Tuning an antibody against a DRTGG domain

The target is a DRTGG domain-containing protein from Spirochaetales: MITIADIITSLPAHLVSAGSHAKDIQITNIIAGDLMSDILVSVDTGCLLVTGLASEQAVRTADIVCAEAVLLVNDKLPSAGMKKLAEESGMTLLATPLPMFDACVALGNILSYS

The starting binder is an antibody Fv: VH: QVQLQESGPGLVKPSETLSLTCTVSGFTEKYHPDHWVRQAPGKGLEWLGVIIPLGVTVYNTPFTSRLTISVDTSKNQFSLKLSSVTAADTAVYYCARVGGFTLAHWGQGTLVTVSS VL: EIVLTQSPDFQSVTPKEKVTITCRASQSVLFVLHWYQQKPDQSPKLLIKHASELLSGIPSRFSGSGSGTDFTLTINSLEAEDAATYYCQQNLQLPLTFGQGTKLEIK

Predicted starting complex, target first:
């Protein structure tokens, strides 16, 4: 399992919004995709949602499936509304310049050694 | 406009602790890593360490026993302490703040000389 | 630790000529490589991020290319003010590392 700090130190990533329990988050699984209807049926515990969808819908979906955090790929700029919703819902939001494949490979490597 | 300024004593005696503060203004992002980099006279750039959001520090391997990086968010400041210094620690010390995933914002640098 | 090796260490160049500086990484850094310019007695200045993205305010004669382990900084028509030391830097993983530097001087 990995922490938010592990993601920031092991990937070129930064924290956009810290949820109320960001220091205590432990990630055991990755769910990746841009189509939220697919994410909604792939629920798993301890997951990080990895997506290129820089919108409020990604935060709402993450909240519904109880994702621990959301990682935006492809250097996407979250809108002010997305940031605000993440803060209001307590969802931790991260961003990376890496494309989806490279981000998932990097995360998989970290999970294999933790 | 984002500005970083290093401050601290320019002369430190061997075996003592080097202490520097970086004061930041004009920066609006809430979550940002803050770094220290140094450059010995006539040499290249050497990364010392970072303090990242949520208070985690990562230090370059040679400095893990001697380096402490800390932050004071109420003052928009972050600091460096390097203990047990020798002449090899004589360098220009730069503070830097991440913007857009890179070290986009640098201080002007301050020379610290370690001498008896 | 990812080692970055630049070539050449030093180059004396004539204005208006094309200059090429290379950076080789000991392992893939994908595209997460950046170029800095440092003039004497100044702090480093970010020129290019992510291998090829020119920062705002940097002259278009500067360009970057490459991915994986091999990267190039090009100055297409050298100006006198381009005399400086150039560093590549990766932040794919910690510790952050810099190349040893390439010093350009004007003939």
């Amino acid at each position: 399992m990995i922490t938010i700090a592990d993601i920031i130190t092991s990937l070129p990533a930064h924290l956009v919004s810290a949820g109320s329990h960001a220091k205590d988050i432990q990630i055991t699984n990755i769910i990746a995709g841009d189509l939220m209807s697919d994410i909604l049926v792939s629920v798993d515990t301890g997951c990080l949602l990895v997506t290129g969808l820089a919108s409020e819908q990604a935060v709402r979906t993450a909240d519904i499936v109880c994702a621990e955090a959301v990682l935006l790929v492809n250097d996407k700029l979250p809108s002010a509304g997305m940031k605000k919703l993440a803060e209001e819902s307590g969802m931790t939001l991260l961003a990376t310049p890496l494309p989806m494949f490279d981000a998932c490979v990097a995360l998989g490597n970290i999970l294999s050694y933790s | 406009q984002v500005q970083l300024q290093e401050s601290g004593p320019g002369l430190v005696k061997p075996s003592e602790t080097l202490s520097l503060t970086c004061t930041v203004s004009g920066f609006t992002e809430k979550y940002h890593p803050d770094h220290w980099v140094r450059q010995a006279p006539g040499k290249g750039l050497e990364w010392l360490g970072v303090i990242i959001p949520l208070g985690v520090t990562v230090y370059n391997t040679p400095f893990t026993s001697r380096l402490t990086i800390s932050v004071d968010t109420s003052k928009n400041q972050f600091s460096l302490k390097l203990s047990s210094v020798t002449a090899a620690d004589t360098a220009v010390y730069y503070c830097a703040r991440v913007g857009g995933f890179t070290l986009a914002h640098w201080g002007q640098g301050t020379l610290v000389t370690v001498s008896s | 630790e990812i080692v970055l090796t630049q070539s050449p260490d030093f180059q004396s160049v004539t204005p208006k000529e094309k200059v090429t500086i290379t950076c080789r990484a000991s392992q893939s850094v994908l595209f997460v490589l950046h170029w800095y310019q440092q003039k004497p007695d100044q702090s480093p200045k970010l020129l290019i991020k992510h291998a090829s993205e020119l920062l705002s305010g940097i002259p278009s004669r500067f360009s970057g290319s490459g991915s994986g382990t091999d990267f190039t900084l090009t100055i297409n028509s050298l100006e006198a003010e381009d005399a400086a030391t150039y560093y590549c830097q990766q932040n794919l993983q910690l510790p952050l590392t810099f190349g040893q530097g390439t010093k350009l001087e004007i003939k």

The site includes a target helix carrying Ile4, Ala5 and Ile8, a strand from His14 to Ser17, and a loop around Pro97, with the charged Lys23, Asp75, Lys83 and Asp102 nearby. Antibody residues are marked heavy or light, and numbering runs sequentially along each chain. All structures and effects on binding here come from computation, not experiment.

Problem: What does light Phe31Tyr, in CDR-L1, do?

Solution: It is predicted to be harmful. The phenylalanine rests against target Pro97, Leu98 and Pro99, while tyrosine makes no lasting contact. The added hydroxyl may suit this nonpolar patch poorly, at least in this background. The starting design remains the current lead.

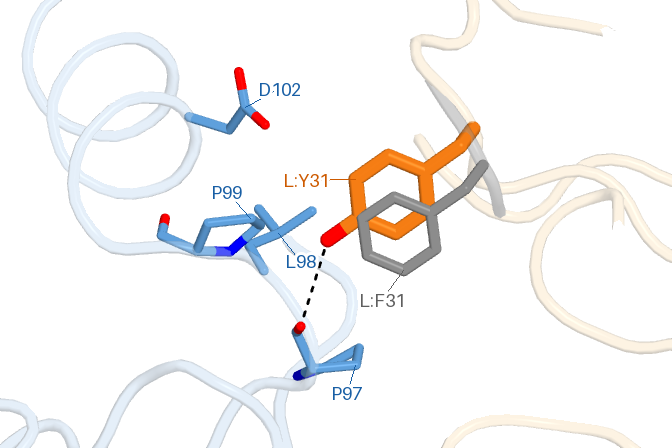
Light Phe31Tyr near target Pro97, Leu98 and Pro99, with the old side chain gray, the new one orange and target residues blue. Only one of the repeated predictions is pictured each time, with dashes for its possible hydrogen bonds; a bond that most other predictions lack is treated as absent in the text.

Problem: How does heavy Ile52Asn/Leu54Phe with light Leu30Ile fare?

Solution: By the model, this mutant is far less likely to bind. In the current lead, heavy Ile52 covers target Ala5 and Ile8, heavy Leu54 sits among target Ile4, Leu15, Ala22 and Lys23, and light Leu30 touches target Asp102. The mutant cannot be placed reliably, so disrupted hydrophobic packing in CDR-H2 is only a guess.

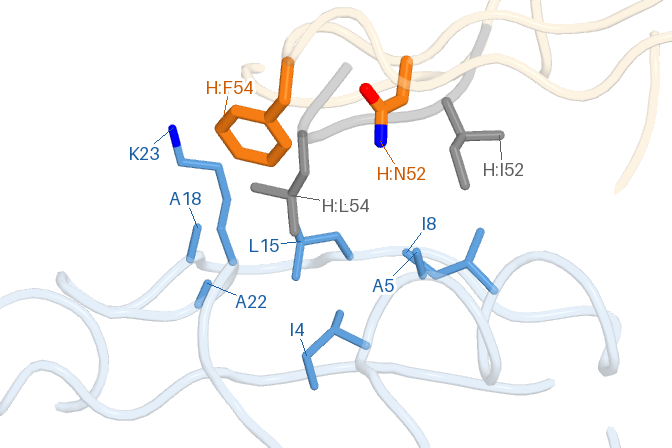
Heavy Ile52Asn/Leu54Phe, overlaid on the earlier pose, near target Ile4, Ala5, Ile8 and Leu15.

Problem: What about heavy Ile52Gln/Pro53Ala with light Leu30Tyr?

Solution: The combination is predicted to be very harmful, and its position on the target is uncertain. It puts a polar amide where heavy Ile52 meets the target helix and removes the proline lying against target Leu15. Either could matter, as could the larger light-chain residue.

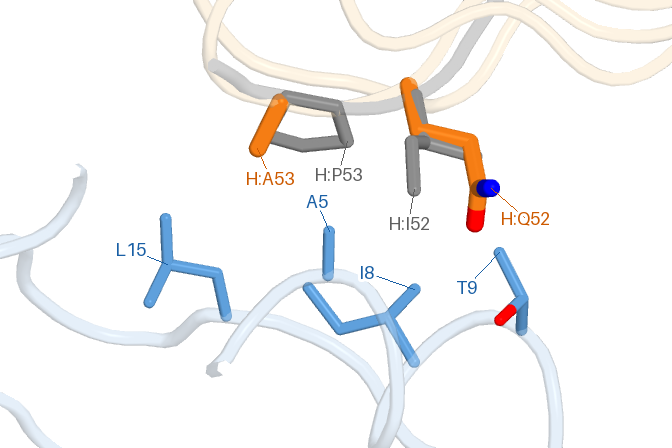
Heavy Ile52Gln/Pro53Ala, overlaid on the earlier pose, near target Ala5, Ile8 and Leu15.

Problem: What happens with heavy Tyr31Asp/Phe101Leu and light Phe31Leu?

Solution: Binding becomes much less likely in the model. Heavy Tyr31 normally lies along target residues 15 to 18 and hydrogen bonds to the Ala18 backbone. Heavy Phe101, in CDR-H3, spans target Ala13, His14 and residues 95 to 97. Losing three aromatic rings probably removes too much packing, though no dependable pose shows this.

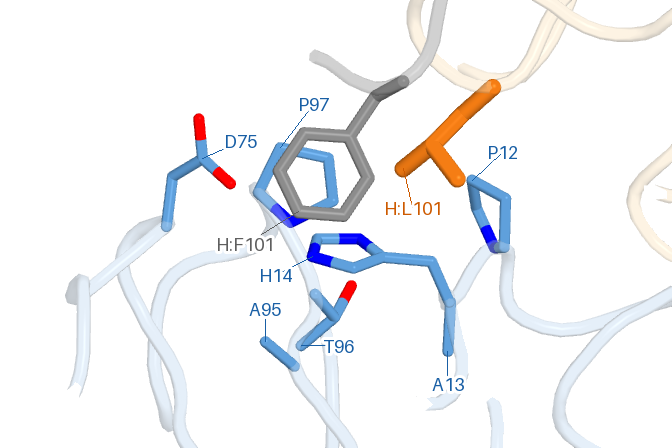
Heavy Phe101Leu near target His14, Ala95, Thr96 and Pro97.

Problem: What is the effect of heavy Pro53His alone?

Solution: The prediction is strongly harmful. Proline contacts target Leu15 and restricts its own backbone, so it may help shape CDR-H2 for this site. The histidine mutant has no trustworthy placement, leaving the cause open.

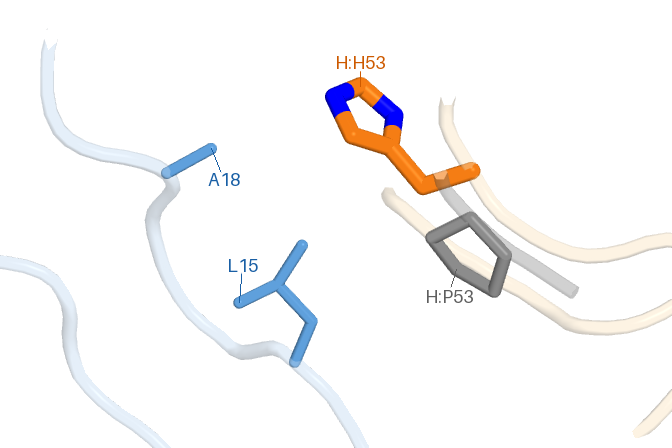
Heavy Pro53His, overlaid on the earlier pose, near target Leu15 and Ala18.

Problem: How does heavy Tyr31Arg, in CDR-H1, compare?

Solution: The model finds it far less likely to bind and cannot settle on a bound arrangement. This single substitution isolates the tyrosine's position. A flexible, charged arginine presumably cannot reproduce the ring's packing along the target strand together with its backbone hydrogen bond.

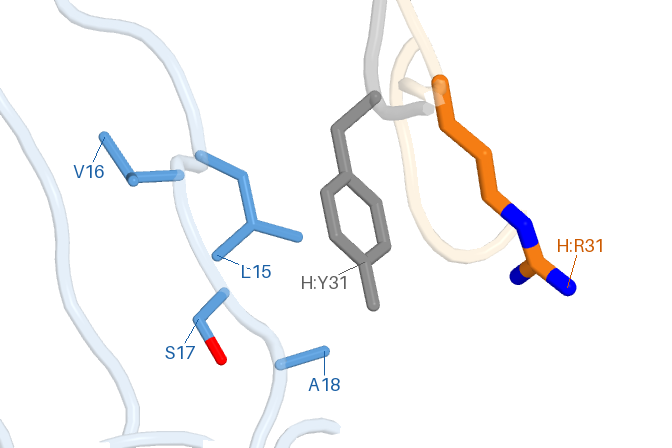
Heavy Tyr31Arg, overlaid on the earlier pose, near target Leu15, Val16, Ser17 and Ala18.

Problem: What comes of heavy Tyr31Leu/Phe101Ser with light Phe31Tyr?

Solution: This set is predicted to do great harm, and no reliable complex emerges. Leucine lacks the hydroxyl of heavy Tyr31, and serine is much smaller than heavy Phe101. Both are plausible costs, but the three substitutions cannot be separated. The starting design is still the current lead.

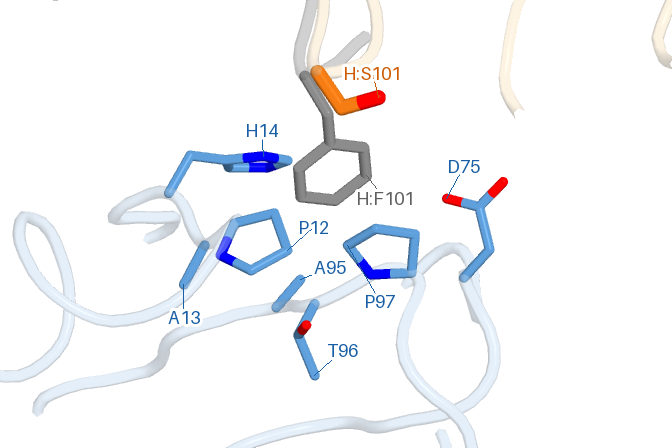
Heavy Phe101Ser, overlaid on the earlier pose, near target His14, Ala95 and Pro97.

Problem: What does light Glu53Gln, in CDR-L2, do?

Solution: It is predicted to be helpful, and this mutant becomes the current lead. The glutamate sits near target Asp75, another negative charge. Glutamine is similar in size but neutral and forms no stable contact, so the gain probably comes from relieving repulsion.

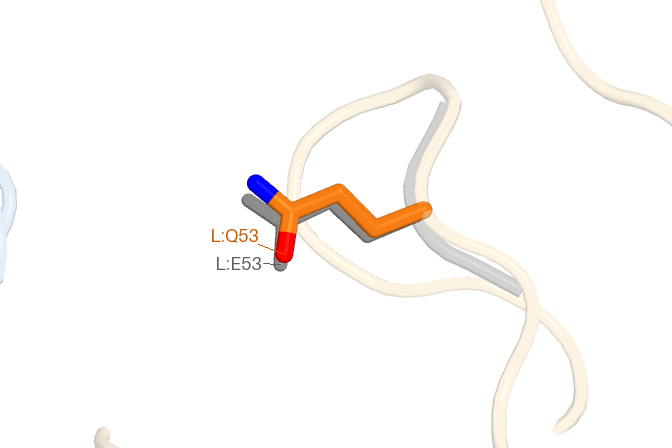
Light Glu53Gln, with no target residue close enough to draw.

Problem: How does light Val32Leu, in CDR-L1, fare?

Solution: The mutant is more likely to bind, by the model, and takes over as the current lead. Valine touches only target Pro12, whereas leucine also reaches Pro97. Light Leu92 loses its own contact with target Pro12, but bridging two nonpolar rings apparently outweighs that.

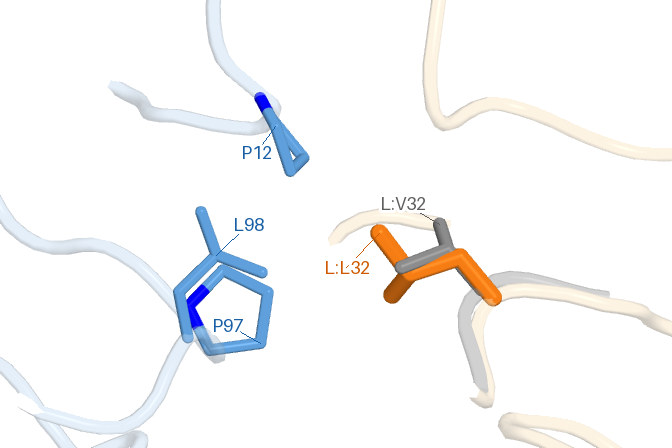
Light Val32Leu near target Pro12, Pro97 and Leu98.

Problem: What about heavy Ile52Phe/Val56Ala with light Leu94Arg?

Solution: Together they are predicted to be very harmful, and none is kept. Heavy Phe52 adds target Thr9 to the existing Ile8 contact, but heavy Ala56 only grazes the helix where valine packed against target Ala5. Light Arg94 trades packing on target Thr9 for a hydrogen bond to the Leu11 backbone. A poorer fit along the helix is possible, though these contacts do not explain so large a drop.

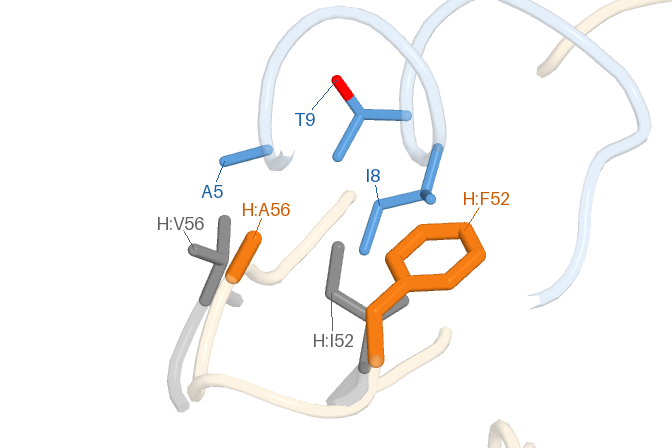
Heavy Ile52Phe/Val56Ala near target Ala5, Ile8 and Thr9.

Problem: What is the effect of heavy Gly55Asp, in CDR-H2?

Solution: The model rates binding as more likely, so the substitution joins the current lead. Glycine has no consistent contact, while aspartate forms a salt bridge with target Lys23. That charge pair is the likely reason, although light Leu92 also regains target Pro12.

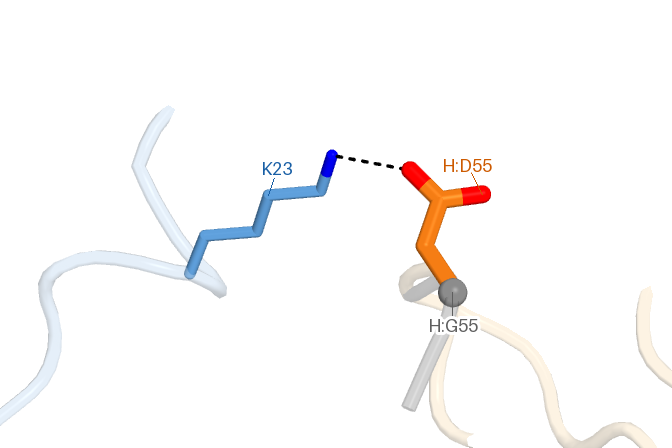
Heavy Gly55Asp near target Lys23.

Problem: What happens with heavy Pro33Ser/Ile52Leu/Gly99Asp, one substitution in each heavy CDR?

Solution: The trio is predicted to help, and all three are carried forward. Heavy Leu52 keeps target Ile8 and adds Thr9, heavy Ser33 gives up the proline's contact with target His14, and heavy position 99 has no steady partner before or after. Light Leu92 loses target Pro12 again. Leucine may fit the helix better, but phenylalanine also reached Thr9, so the contacts leave the gain unexplained.

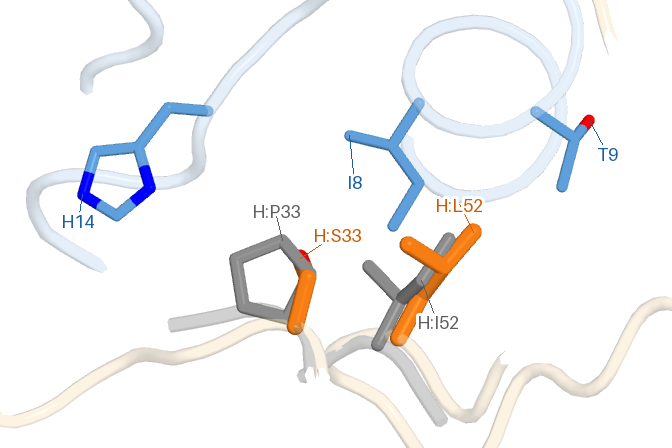
Heavy Pro33Ser/Ile52Leu near target Ile8, Thr9 and His14.

Problem: How does heavy Pro53Trp/Leu54Phe with light Leu30Asn compare?

Solution: By the model, it is less likely to bind than the current lead. Heavy Trp53 spreads over target Ile4, Leu15, Ala18, Ala22 and Lys23, largely the patch heavy Leu54 occupied, and heavy Phe54 loses touch. Light Asn30 hydrogen bonds to target Asp102, while light Leu92 and Leu94 pick up target Pro12 and Thr9. Tryptophan seems to displace its neighbor, and the added contacts do not yield a net gain.

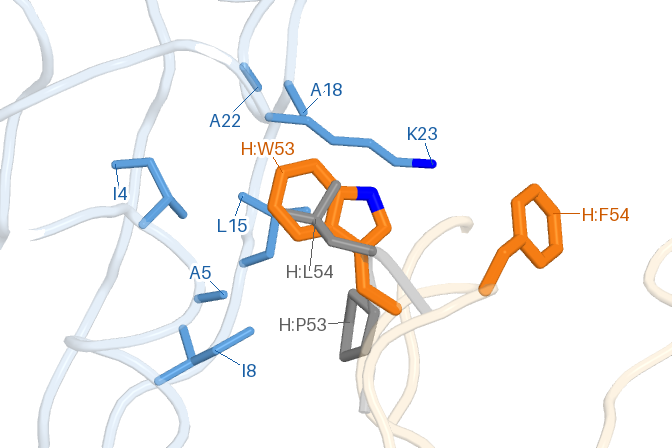
Heavy Pro53Trp/Leu54Phe near target Ile4, Leu15, Ala22 and Lys23.

Problem: What does light Phe31Leu do on its own?

Solution: It is predicted to be harmless but no help, so the current lead stays. Leucine loses the ring's contacts with target Pro97 and Pro99, and heavy Leu52 slips off target Thr9. Those contacts apparently count for little in this background.

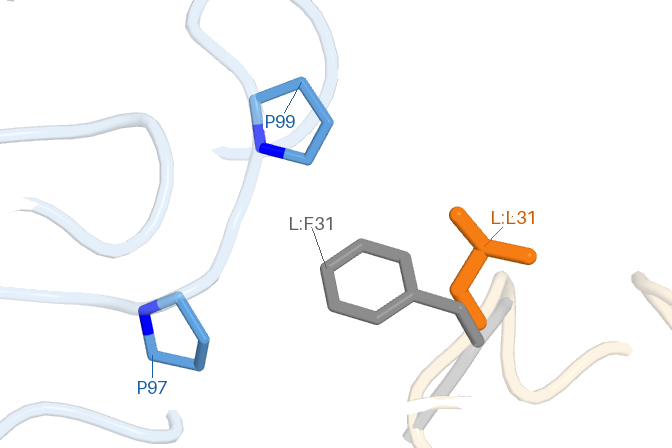
Light Phe31Leu near target Pro97 and Pro99.

Problem: What comes of heavy Pro53Asn/Phe101Trp with light Leu30Gly?

Solution: This mutant is less likely to bind in the model and is set aside. Heavy Asn53 still touches target Leu15, and heavy Trp101 keeps most of the phenylalanine's packing while hydrogen bonding to target Asp75. However, light Gly30 loses target Asp102, heavy Leu52 loses target Thr9, and a salt bridge from heavy Glu29 to target Lys83 disappears. The losses may outweigh the new bond, with no single substitution clearly responsible.

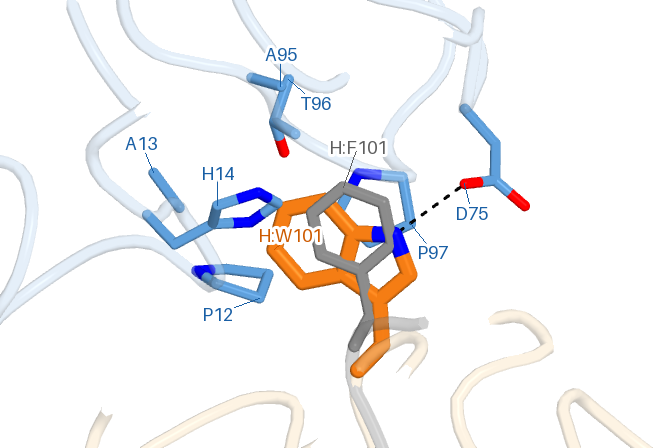
Heavy Phe101Trp near target His14, Asp75 and Pro97.

Problem: How does light Phe31Tyr fare in the current lead?

Solution: Here it is predicted to be harmless, without a gain that would carry it forward. Tyrosine again fails to hold target Pro97 and Pro99, and heavy Leu52 loses target Thr9. The same substitution hurt the starting design, where the phenylalanine also touched target Leu98, so there may now be less to lose.

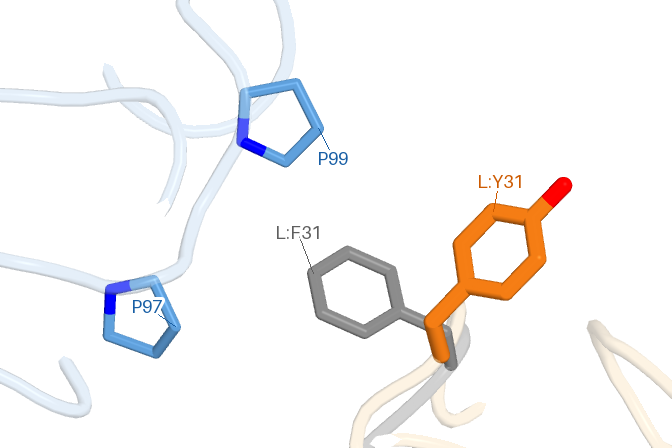
Light Phe31Tyr near target Pro97 and Pro99.

The best design combines heavy Pro33Ser/Ile52Leu/Gly55Asp/Gly99Asp with light Val32Leu/Glu53Gln. By the model, it is far more likely to bind than the start, and its interface is predicted with confidence.

Its sequence is: VH: QVQLQESGPGLVKPSETLSLTCTVSGFTEKYHSDHWVRQAPGKGLEWLGVILPLDVTVYNTPFTSRLTISVDTSKNQFSLKLSSVTAADTAVYYCARVDGFTLAHWGQGTLVTVSS VL: EIVLTQSPDFQSVTPKEKVTITCRASQSVLFLLHWYQQKPDQSPKLLIKHASQLLSGIPSRFSGSGSGTDFTLTINSLEAEDAATYYCQQNLQLPLTFGQGTKLEIK

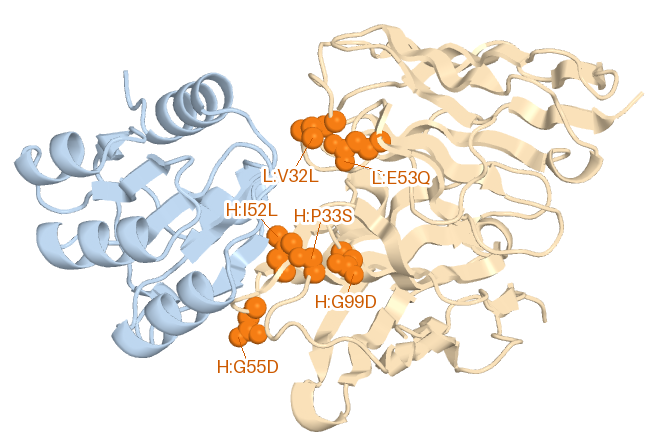
The whole final complex, with the target pale blue, the binder pale orange and side chains that differ from the start as orange spheres.

For this target, the predictions favor two aromatic anchors: heavy Tyr31 along target residues 15 to 18, and heavy Phe101 between target His14 and Pro97, though the latter is changed only in combinations. In CDR-H2 they favor heavy Pro53 against target Leu15, with aliphatic side chains at heavy 52, 54 and 56 covering target Ile4, Ala5 and Ile8. Leucine at light 32 spans target Pro12 and Pro97, while light 31 tolerates phenylalanine, leucine or tyrosine in the final background.

Around that core, the predictions favor matched charges: acidic residues at heavy 55 and 29 facing target Lys23 and Lys83, and a neutral residue at light 53 near target Asp75. They argue against arginine at heavy 31, histidine at heavy 53 and removing several aromatic rings together. On the weaker evidence of combined substitutions, they also disfavor amides at heavy 52 and bulky rings at heavy 52 to 54.